# Fitting a minibinder to nuclear transport factor 2

How does a small helical protein grip a surface that is partly oily and partly polar? On nuclear transport factor 2 from Agaricomycetes, the site combines hydrophobic side chains on strands with loops that mix charges, amides and more nonpolar groups. Covering the oily parts can pay, but any polar group stripped of water needs a new partner.

The target sequence: MADEIAKQFVQYYYATFDQNRASLAPLYRPNSALTWEKDQFKGHEAIVEKLTSLPSGVVHQVSTLDAQPSNETVASILVMVTGALVIDDNQPMQFSQTFHLLPDGGSYYIFNDIFRLNLG

The starting binder, 77 residues long: MSSSLSDREKIRAARREIRAYVRRFESGEFSPSRALDFMLFLASSDFKVFLKSPEGRRLKRRAQRAFNRALRRYRRR

Structure prediction before any mutation:
Amino acid sequence: MADEIAKQFVQYYYATFDQNRASLAPLYRPNSALTWEKDQFKGHEAIVEKLTSLPSGVVHQVSTLDAQPSNETVASILVMVTGALVIDDNQPMQFSQTFHLLPDGGSYYIFNDIFRLNLG
Amino acid sequence: MSSSLSDREKIRAARREIRAYVRRFESGEFSPSRALDFMLFLASSDFKVFLKSPEGRRLKRRAQRAFNRALRRYRRR
């Protein structure tokens, strides 16, 4: 249940991020937050502006995906992804990303998004 | 046509910035945030204009070697 939702979400998220990341905007809300390494962005406008500022040659390669319910009464989901971030022809960089997904009108939105490079 | 005034300004800025990355990495300044900023810089449209030149390609290789040495030191801590 949470695993299947998380798989579909992650597939959609990175395909859209790598292909046309401006189309991620509907996944974020005014109460959403993004941590991008040590920088923090609050609200969908700041978050989308950050993501669209990144160069176009980004590819995410997922290695592991884990999902757990984050609440016993609210159908929220914690998703943890590890993988490789490939930018153009440069060396791959390992990353971790966590999404906290909240239900909204039969679908999910990103309440929290935490991205870090894993360099050792 | 390939060397407009805008392109020349982009090349000057890119040269300065990549030289700054070389200095920082060779001096031991390294963090995950700095590493990410460097990789995003290498992929930027402004640097790609510079990359079309032999100088840009040589400085990229130097910066990448300095980066790799700095990364190895970071991982051994």
């Amino acid at each position: 249940m949470a695993d299947e939702i998380a798989k579909q979400f992650v597939q959609y998220y990175y395909a859209t991020f790598d292909q046309n990341r401006a189309s991620l905007a509907p996944l974020y809300r005014p109460n959403s937050a993004l941590t991008w390494e040590k920088d923090q962005f609050k609200g969908h406008e700041a978050i989308v502006e950050k993501l669209t500022s990144l160069p176009s040659g980004v590819v995410h390669q997922v290695s592991t995906l884990d999902a757990q319910p984050s609440n016993e009464t609210v159908a929220s989901i914690l998703v943890m992804v590890t993988g490789a971030l490939v930018i153009d022809d440069n060396q791959p960089m390992q990353f971790s990303q966590t999404f906290h997904l909240l239900p909204d009108g039969g679908s999910y939105y990103i309440f929290n998004d935490i991205f870090r490079l894993n360099l050792g | 046509m390939s060397s407009s005034l805008s392109d020349r300004e982009k090349i000057r800025a890119a040269r300065r910035e990549i030289r700054a990355y070389v200095r920082r990495f060779e001096s031991g300044e390294f963090s995950p945030s700095r590493a990410l900023d460097f990789m995003l810089f290498l992929a930027s449209s402004d640097f790609k204009v510079f990359l079309k030149s032999p100088e840009g390609r040589r400085l990229k290789r130097r910066a990448q070697r300095a980066f790799n040495r700095a990364l190895r030191r970071y991982r051994r801590r």

All structures and binding effects here come from computation, not measurement. Each mutant is made from the best design so far and compared with it.

## 1. R75H

Binder R75, in helix 4, hydrogen-bonds to the backbone of target L119. Does R75H improve binding?

Prediction: No, it is a large computed setback. The mutant has no reliable placement on the target. Histidine may be too short to reach that backbone.

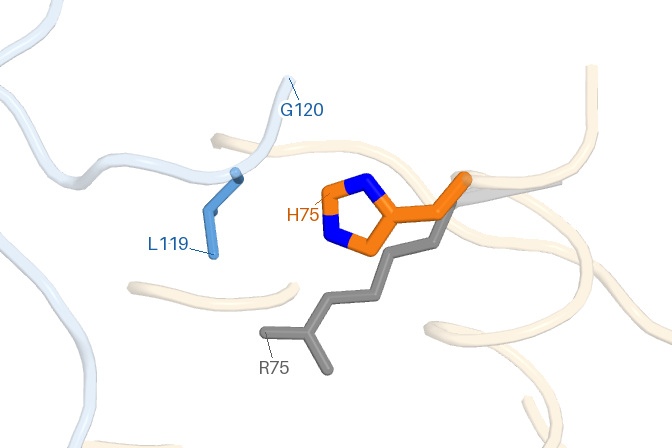
R75H beside target L119 and G120, with the old side chain gray, the new one orange and target residues blue. Throughout, dashed lines are the polar contacts of just the one model drawn; a bond that most other predictions lack is treated as absent in the text.

## 2. N68F

Also in helix 4, binder N68 hydrogen-bonds to target Q91. Does binding go down after N68F?

Prediction: Yes, modelled binding drops sharply, and the bound arrangement becomes uncertain. Phenylalanine cannot replace the amide's hydrogen bond, and its bulk may add to the cost.

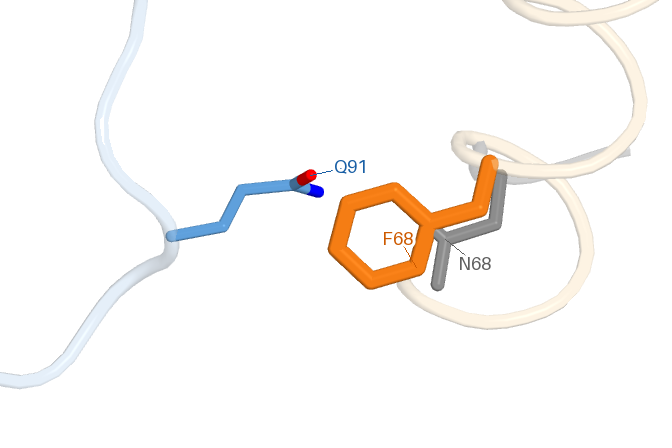
N68F near target Q91, with the mutant overlaid on the earlier design's pose.

## 3. P32A

Binder P32, in helix 2, rests against target L119. Could P32A give a tighter hold?

Prediction: No, a looser hold is expected, with no dependable pose. Proline's ring may supply both a nonpolar contact and a backbone restraint that alanine lacks.

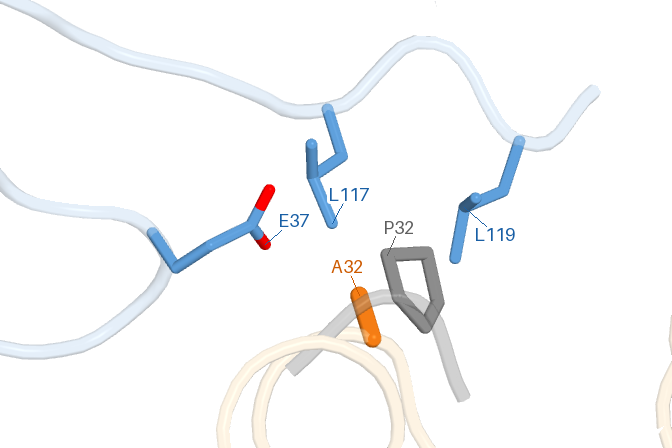
P32A with target E37, L117 and L119.

## 4. Y74R

Binder Y74 leans on the same target leucine, L119, from helix 4. Does the Y74R mutant bind less well than the best design so far?

Prediction: Yes, far less well in the model, and its contacts cannot be assigned. A flexible, charged side chain is probably a poor substitute for an aromatic face against leucine.

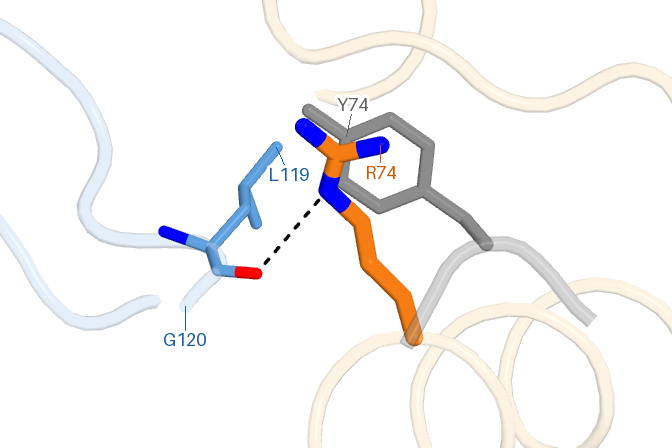
Y74R with target L119 and G120.

## 5. R75K

Return to binder R75 and its hydrogen bond to the target's L119 backbone. How does R75K affect the thermodynamic favorability of binding?

Prediction: Computed favorability goes down, though less than with histidine, and no clear pose emerges. Positive charge alone seems insufficient; arginine's reach and arrangement of hydrogen-bond donors may matter.

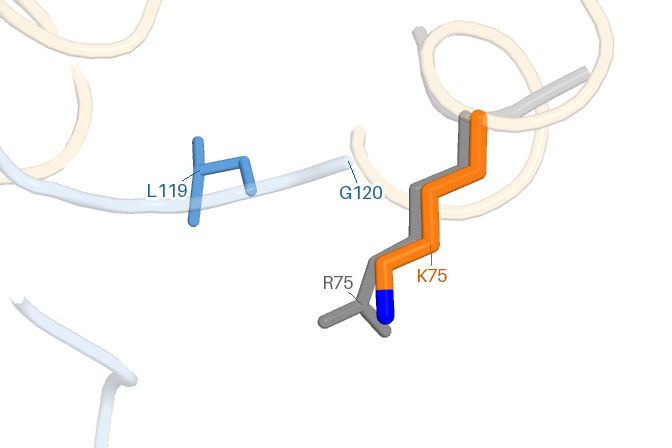
R75K with target L119 and G120.

## 6. L42H

Binder L42, in helix 2, only grazes target D88 and N90. Is L42H an improvement?

Prediction: No, predicted binding is much worse, and the complex is poorly defined. Such faint original contacts do not explain so large a loss.

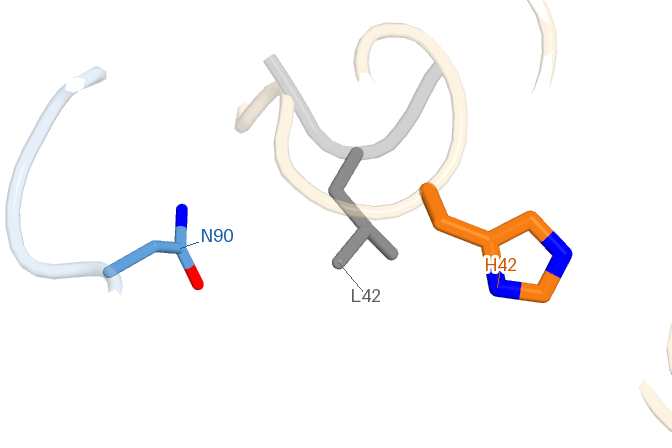
L42H beside target N90.

## 7. P32F

Consider again binder P32, which lies against target L119. Does binding fall with P32F?

Prediction: Yes, it is computed to fall steeply, leaving no trustworthy pose. Since smaller and larger replacements both lose, proline's particular shape probably matters, and phenylalanine may also crowd the site.

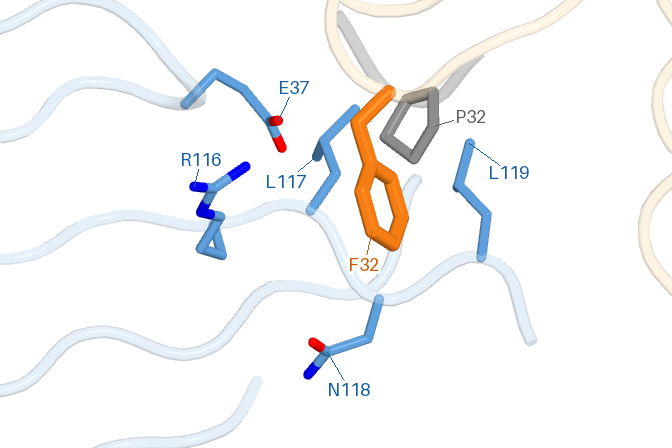
P32F overlaid on the earlier design's pose, near target E37, R116, L117, N118 and L119.

## 8. M39Y

Binder M39, in helix 2, sits against target N90 and M93. Could M39Y tighten the grip?

Prediction: No, the modelled grip loosens, and the binder's position is unresolved. A broad, rigid ring may fit poorly where a slender chain can bend.

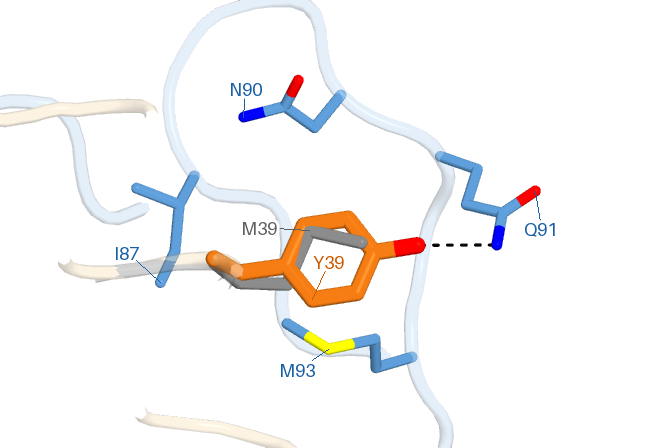
M39Y among target I87, N90, Q91 and M93.

## 9. R34L

Binder R34 is in helix 2 but makes no lasting contact with the target. Does the R34L mutant bind less well?

Prediction: No, it is predicted to bind better, and R34L is carried forward. L34 has no regular target partner either, so contacts do not explain the gain. An indirect effect on the binder's own packing is one possibility.

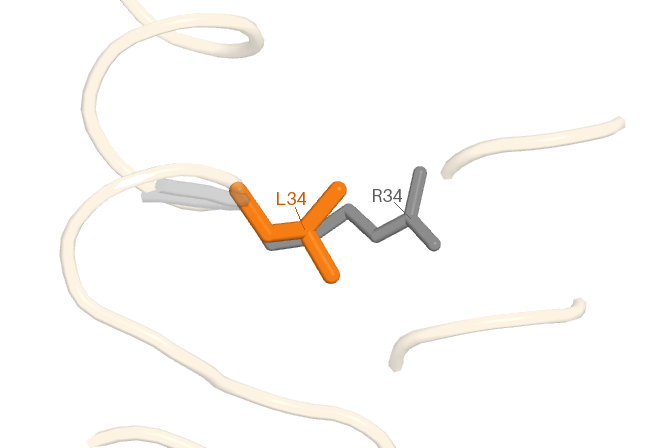
R34L, with no target residue near enough to draw.

## 10. L42D

In the best design so far, binder L42 just brushes target N90. What does L42D do to the favorability of binding?

Prediction: It stays about the same in the model, and the mutation is not kept. D42 hydrogen-bonds to target N90, while binder M39 loses its packing against that residue. The gain and loss may cancel.

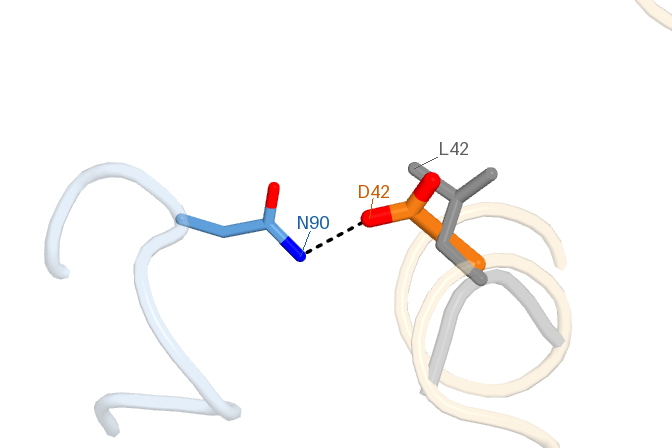
L42D beside target N90.

## 11. S33D

Binder S33, in helix 2, touches target K38. Does S33D improve binding?

Prediction: No, computed binding worsens. D33 still touches K38 and forms a salt bridge with target R116, but it also lies near the negative target E37. Binder R75 meanwhile loses its hydrogen bond to the target's L119 backbone. Repulsion and that lost bond plausibly outweigh the new bridge.

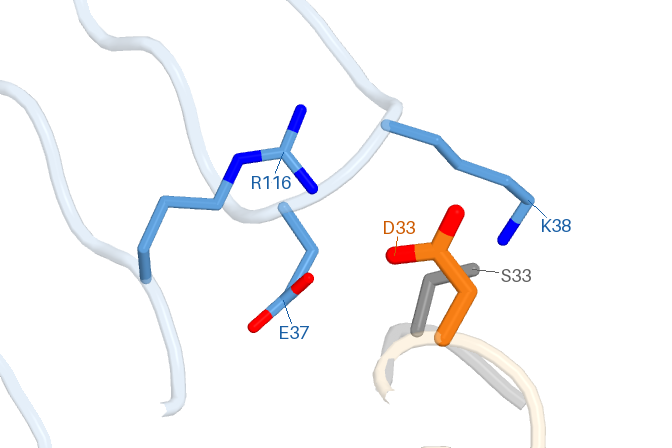
S33D with target E37, K38 and R116.

## 12. L36T and L42M

In helix 2, binder L36 nestles against target W36 and L117, while binder L42 skims target N90. Does binding decline with L36T and L42M together?

Prediction: Yes, a large decline is expected, with no convincing bound arrangement. Threonine would cover less hydrophobic surface and is less suited to helices, but neither mutation is tested alone, so the blame cannot be assigned.

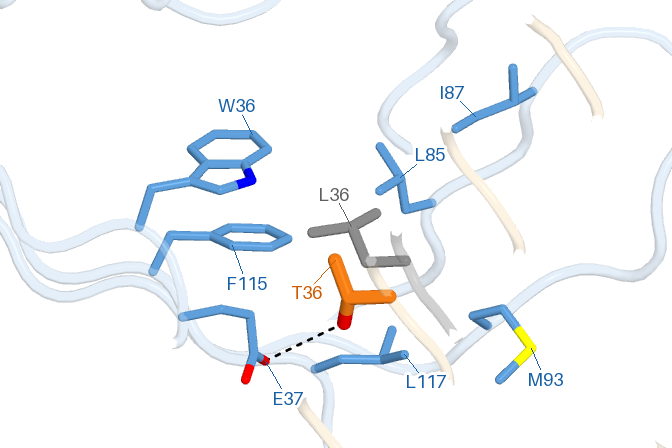
L36T among target W36, E37, L85, I87, M93, F115 and L117.

## 13. K48Q

Binder K48, in helix 3, forms a salt bridge with target D88. Could K48Q strengthen the hold?

Prediction: No, the predicted hold is far looser, and the pose is uncertain. Glutamine is polar but neutral, which suggests that the charge pairing matters here.

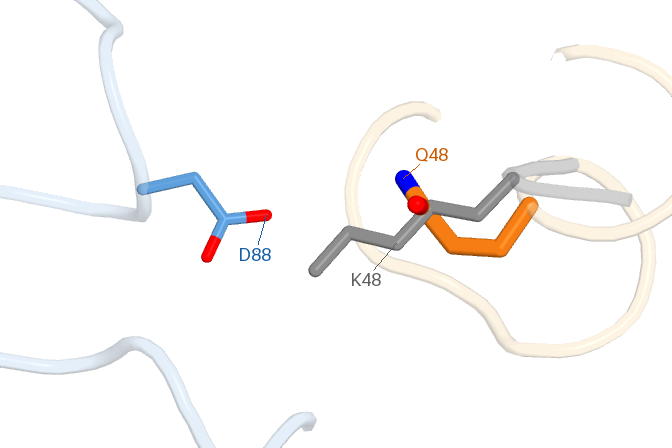
K48Q beside target D88.

## 14. A43R

Binder A43, in helix 2, sets its methyl group against target P55. Does the A43R mutant bind less well than the best design so far?

Prediction: Yes, modelled binding is much weaker, with no reliable placement. A space that suits alanine probably cannot accommodate a long, charged arginine.

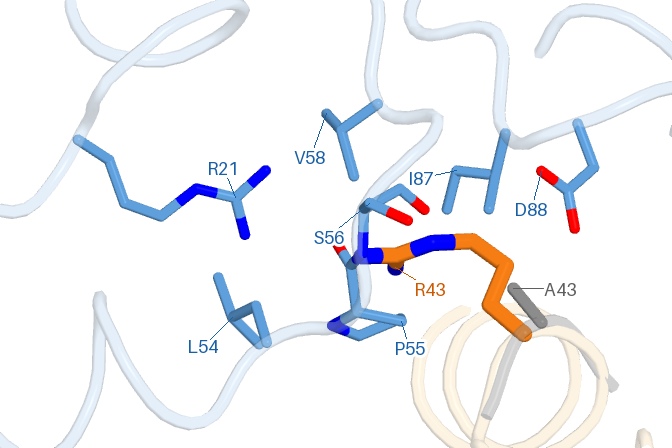
A43R overlaid on the earlier design's pose, near target residues including L54, P55, S56, I87 and D88.

## 15. L40V and L71E

Binder L40, in helix 2, meets target L54, P55 and I87, while binder L71, in helix 4, scarcely reaches target Q91. How do L40V and L71E together affect the favorability of binding?

Prediction: Computed favorability falls greatly, and no clear complex emerges. Valine may underfill the hydrophobic patch, or glutamate may bring an unwelcome charge. This mutant cannot separate the two effects.

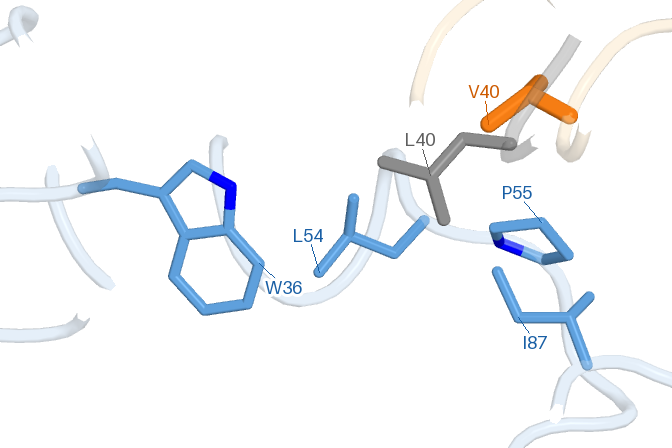
L40V with target W36, L54, P55 and I87.

## 16. M39Q

In the best design so far, binder M39 rests against target N90. Does M39Q represent an improvement?

Prediction: Yes, predicted binding improves, and M39Q is kept alongside R34L. Q39 contacts target N90 and M93 and hydrogen-bonds to the backbone of target Q91. Unlike tyrosine, glutamine retains methionine's slim, flexible shape, which probably lets its polar tip find a partner without crowding the loop.

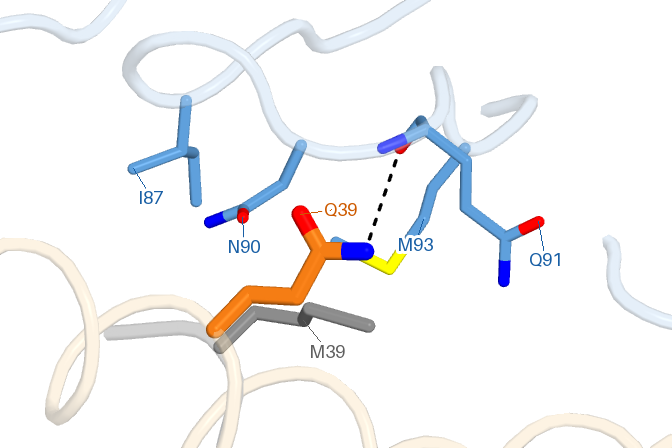
M39Q among target I87, N90, Q91 and M93.

## 17. A43N and R75I

Binder A43 still touches target P55, and binder R75 still bonds to the target's L119 backbone. Does binding go down after A43N and R75I?

Prediction: Yes, it drops a long way in the model, and the new contacts cannot be trusted. Asparagine may crowd the proline, and isoleucine's side chain cannot hydrogen-bond. Both ideas fit earlier mutants, but their shares are unknown.

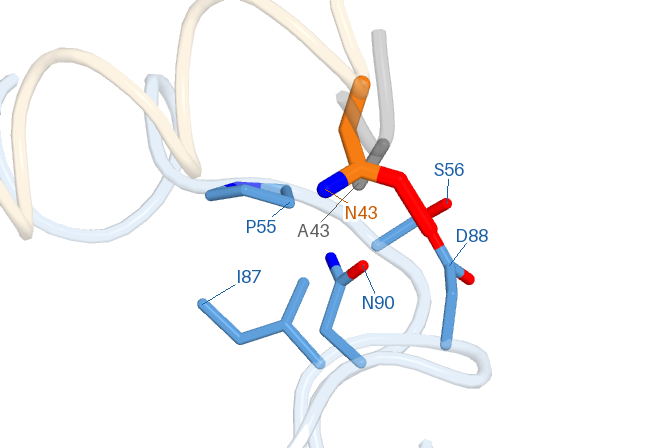
A43N with target P55, S56, I87, D88 and N90.

## 18. L40M

Binder L40 covers the patch formed by target L54, P55 and I87. Could L40M give a firmer hold?

Prediction: No, a weaker hold is expected. M40 meets the same residues, and binder L42 even gains packing against target N90, so the contacts do not account for the loss. Perhaps branched leucine fits more snugly, or flexible methionine costs more to immobilize.

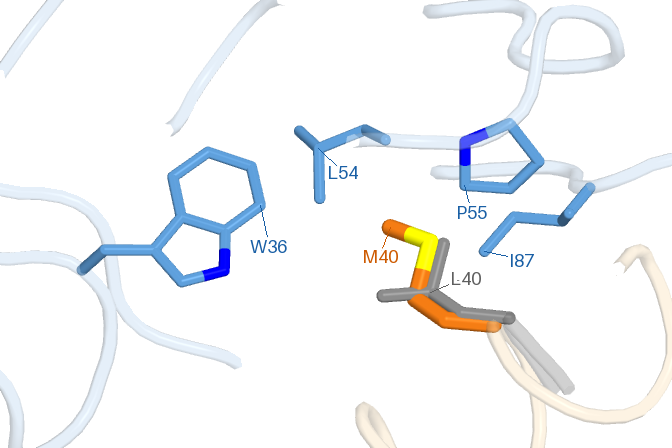
L40M with target W36, L54, P55 and I87.

## 19. Y21F and L51A

Neither binder Y21, in helix 1, nor binder L51, in helix 3, touches the target consistently. Does the mutant with Y21F and L51A bind less well?

Prediction: No, it is computed to bind better, and both mutations are kept. Neither new residue makes a steady target contact, and binder K60 loses a salt bridge with target D89, so the contacts leave the gain unexplained. The helices may settle differently, but neither mutation can be credited alone.

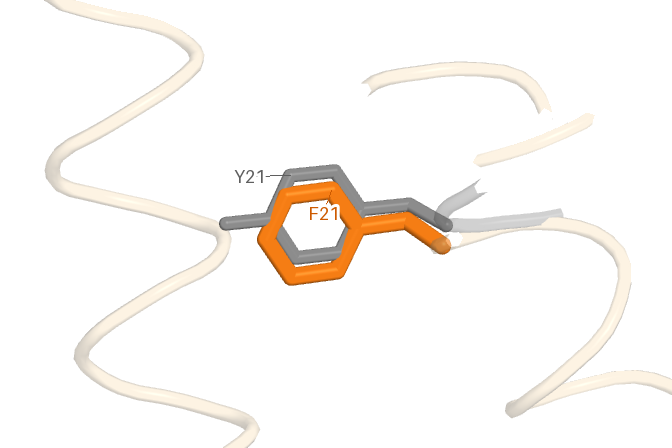
Y21F, with no target residue near enough to draw.

## What does this target want?

The best design overall carries Y21F, R34L, M39Q and L51A. It is predicted to bind far better than the starting design, and its interface is modelled with confidence.

Its sequence: MSSSLSDREKIRAARREIRAFVRRFESGEFSPSLALDFQLFLASSDFKVFAKSPEGRRLKRRAQRAFNRALRRYRRR

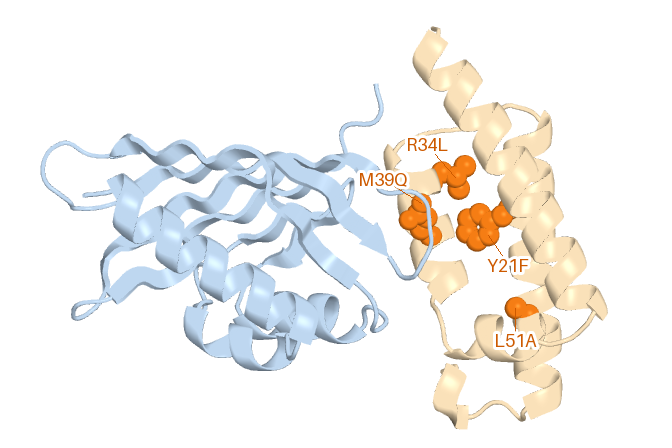
The whole final complex, with the target pale blue, the binder pale orange and side chains that differ from the start shown as orange spheres.

The predictions favor an interface built around binder helix 2. There, L36 meets target W36 and E37, L40 covers target L54, P55 and I87, and little A43 fits against target P55. Leucine is preferred to methionine at position 40, while the case for leucine at 36 rests on its contacts and a double mutant. Binder F30 and Y74 supply aromatic surfaces for target L119.

Along the target's loops, the predictions favor well-placed polar groups: a flexible amide at binder position 39 for the target's Q91 backbone, a positive charge at 48 for target D88, and a neutral serine at 33, which hydrogen-bonds to target E37. They also favor keeping binder P32, N68 and R75, whose replacements fare worse even though their starting contacts are not among those of the final interface.

The changes to avoid, by these predictions, are bulky side chains at binder positions 32, 39 and 43, histidine at 42, arginine at 74 and a negative charge beside target E37. Positions outside the interface deserve attention too, since R34L and the pairing of Y21F with L51A improve computed binding without steadily touching the target.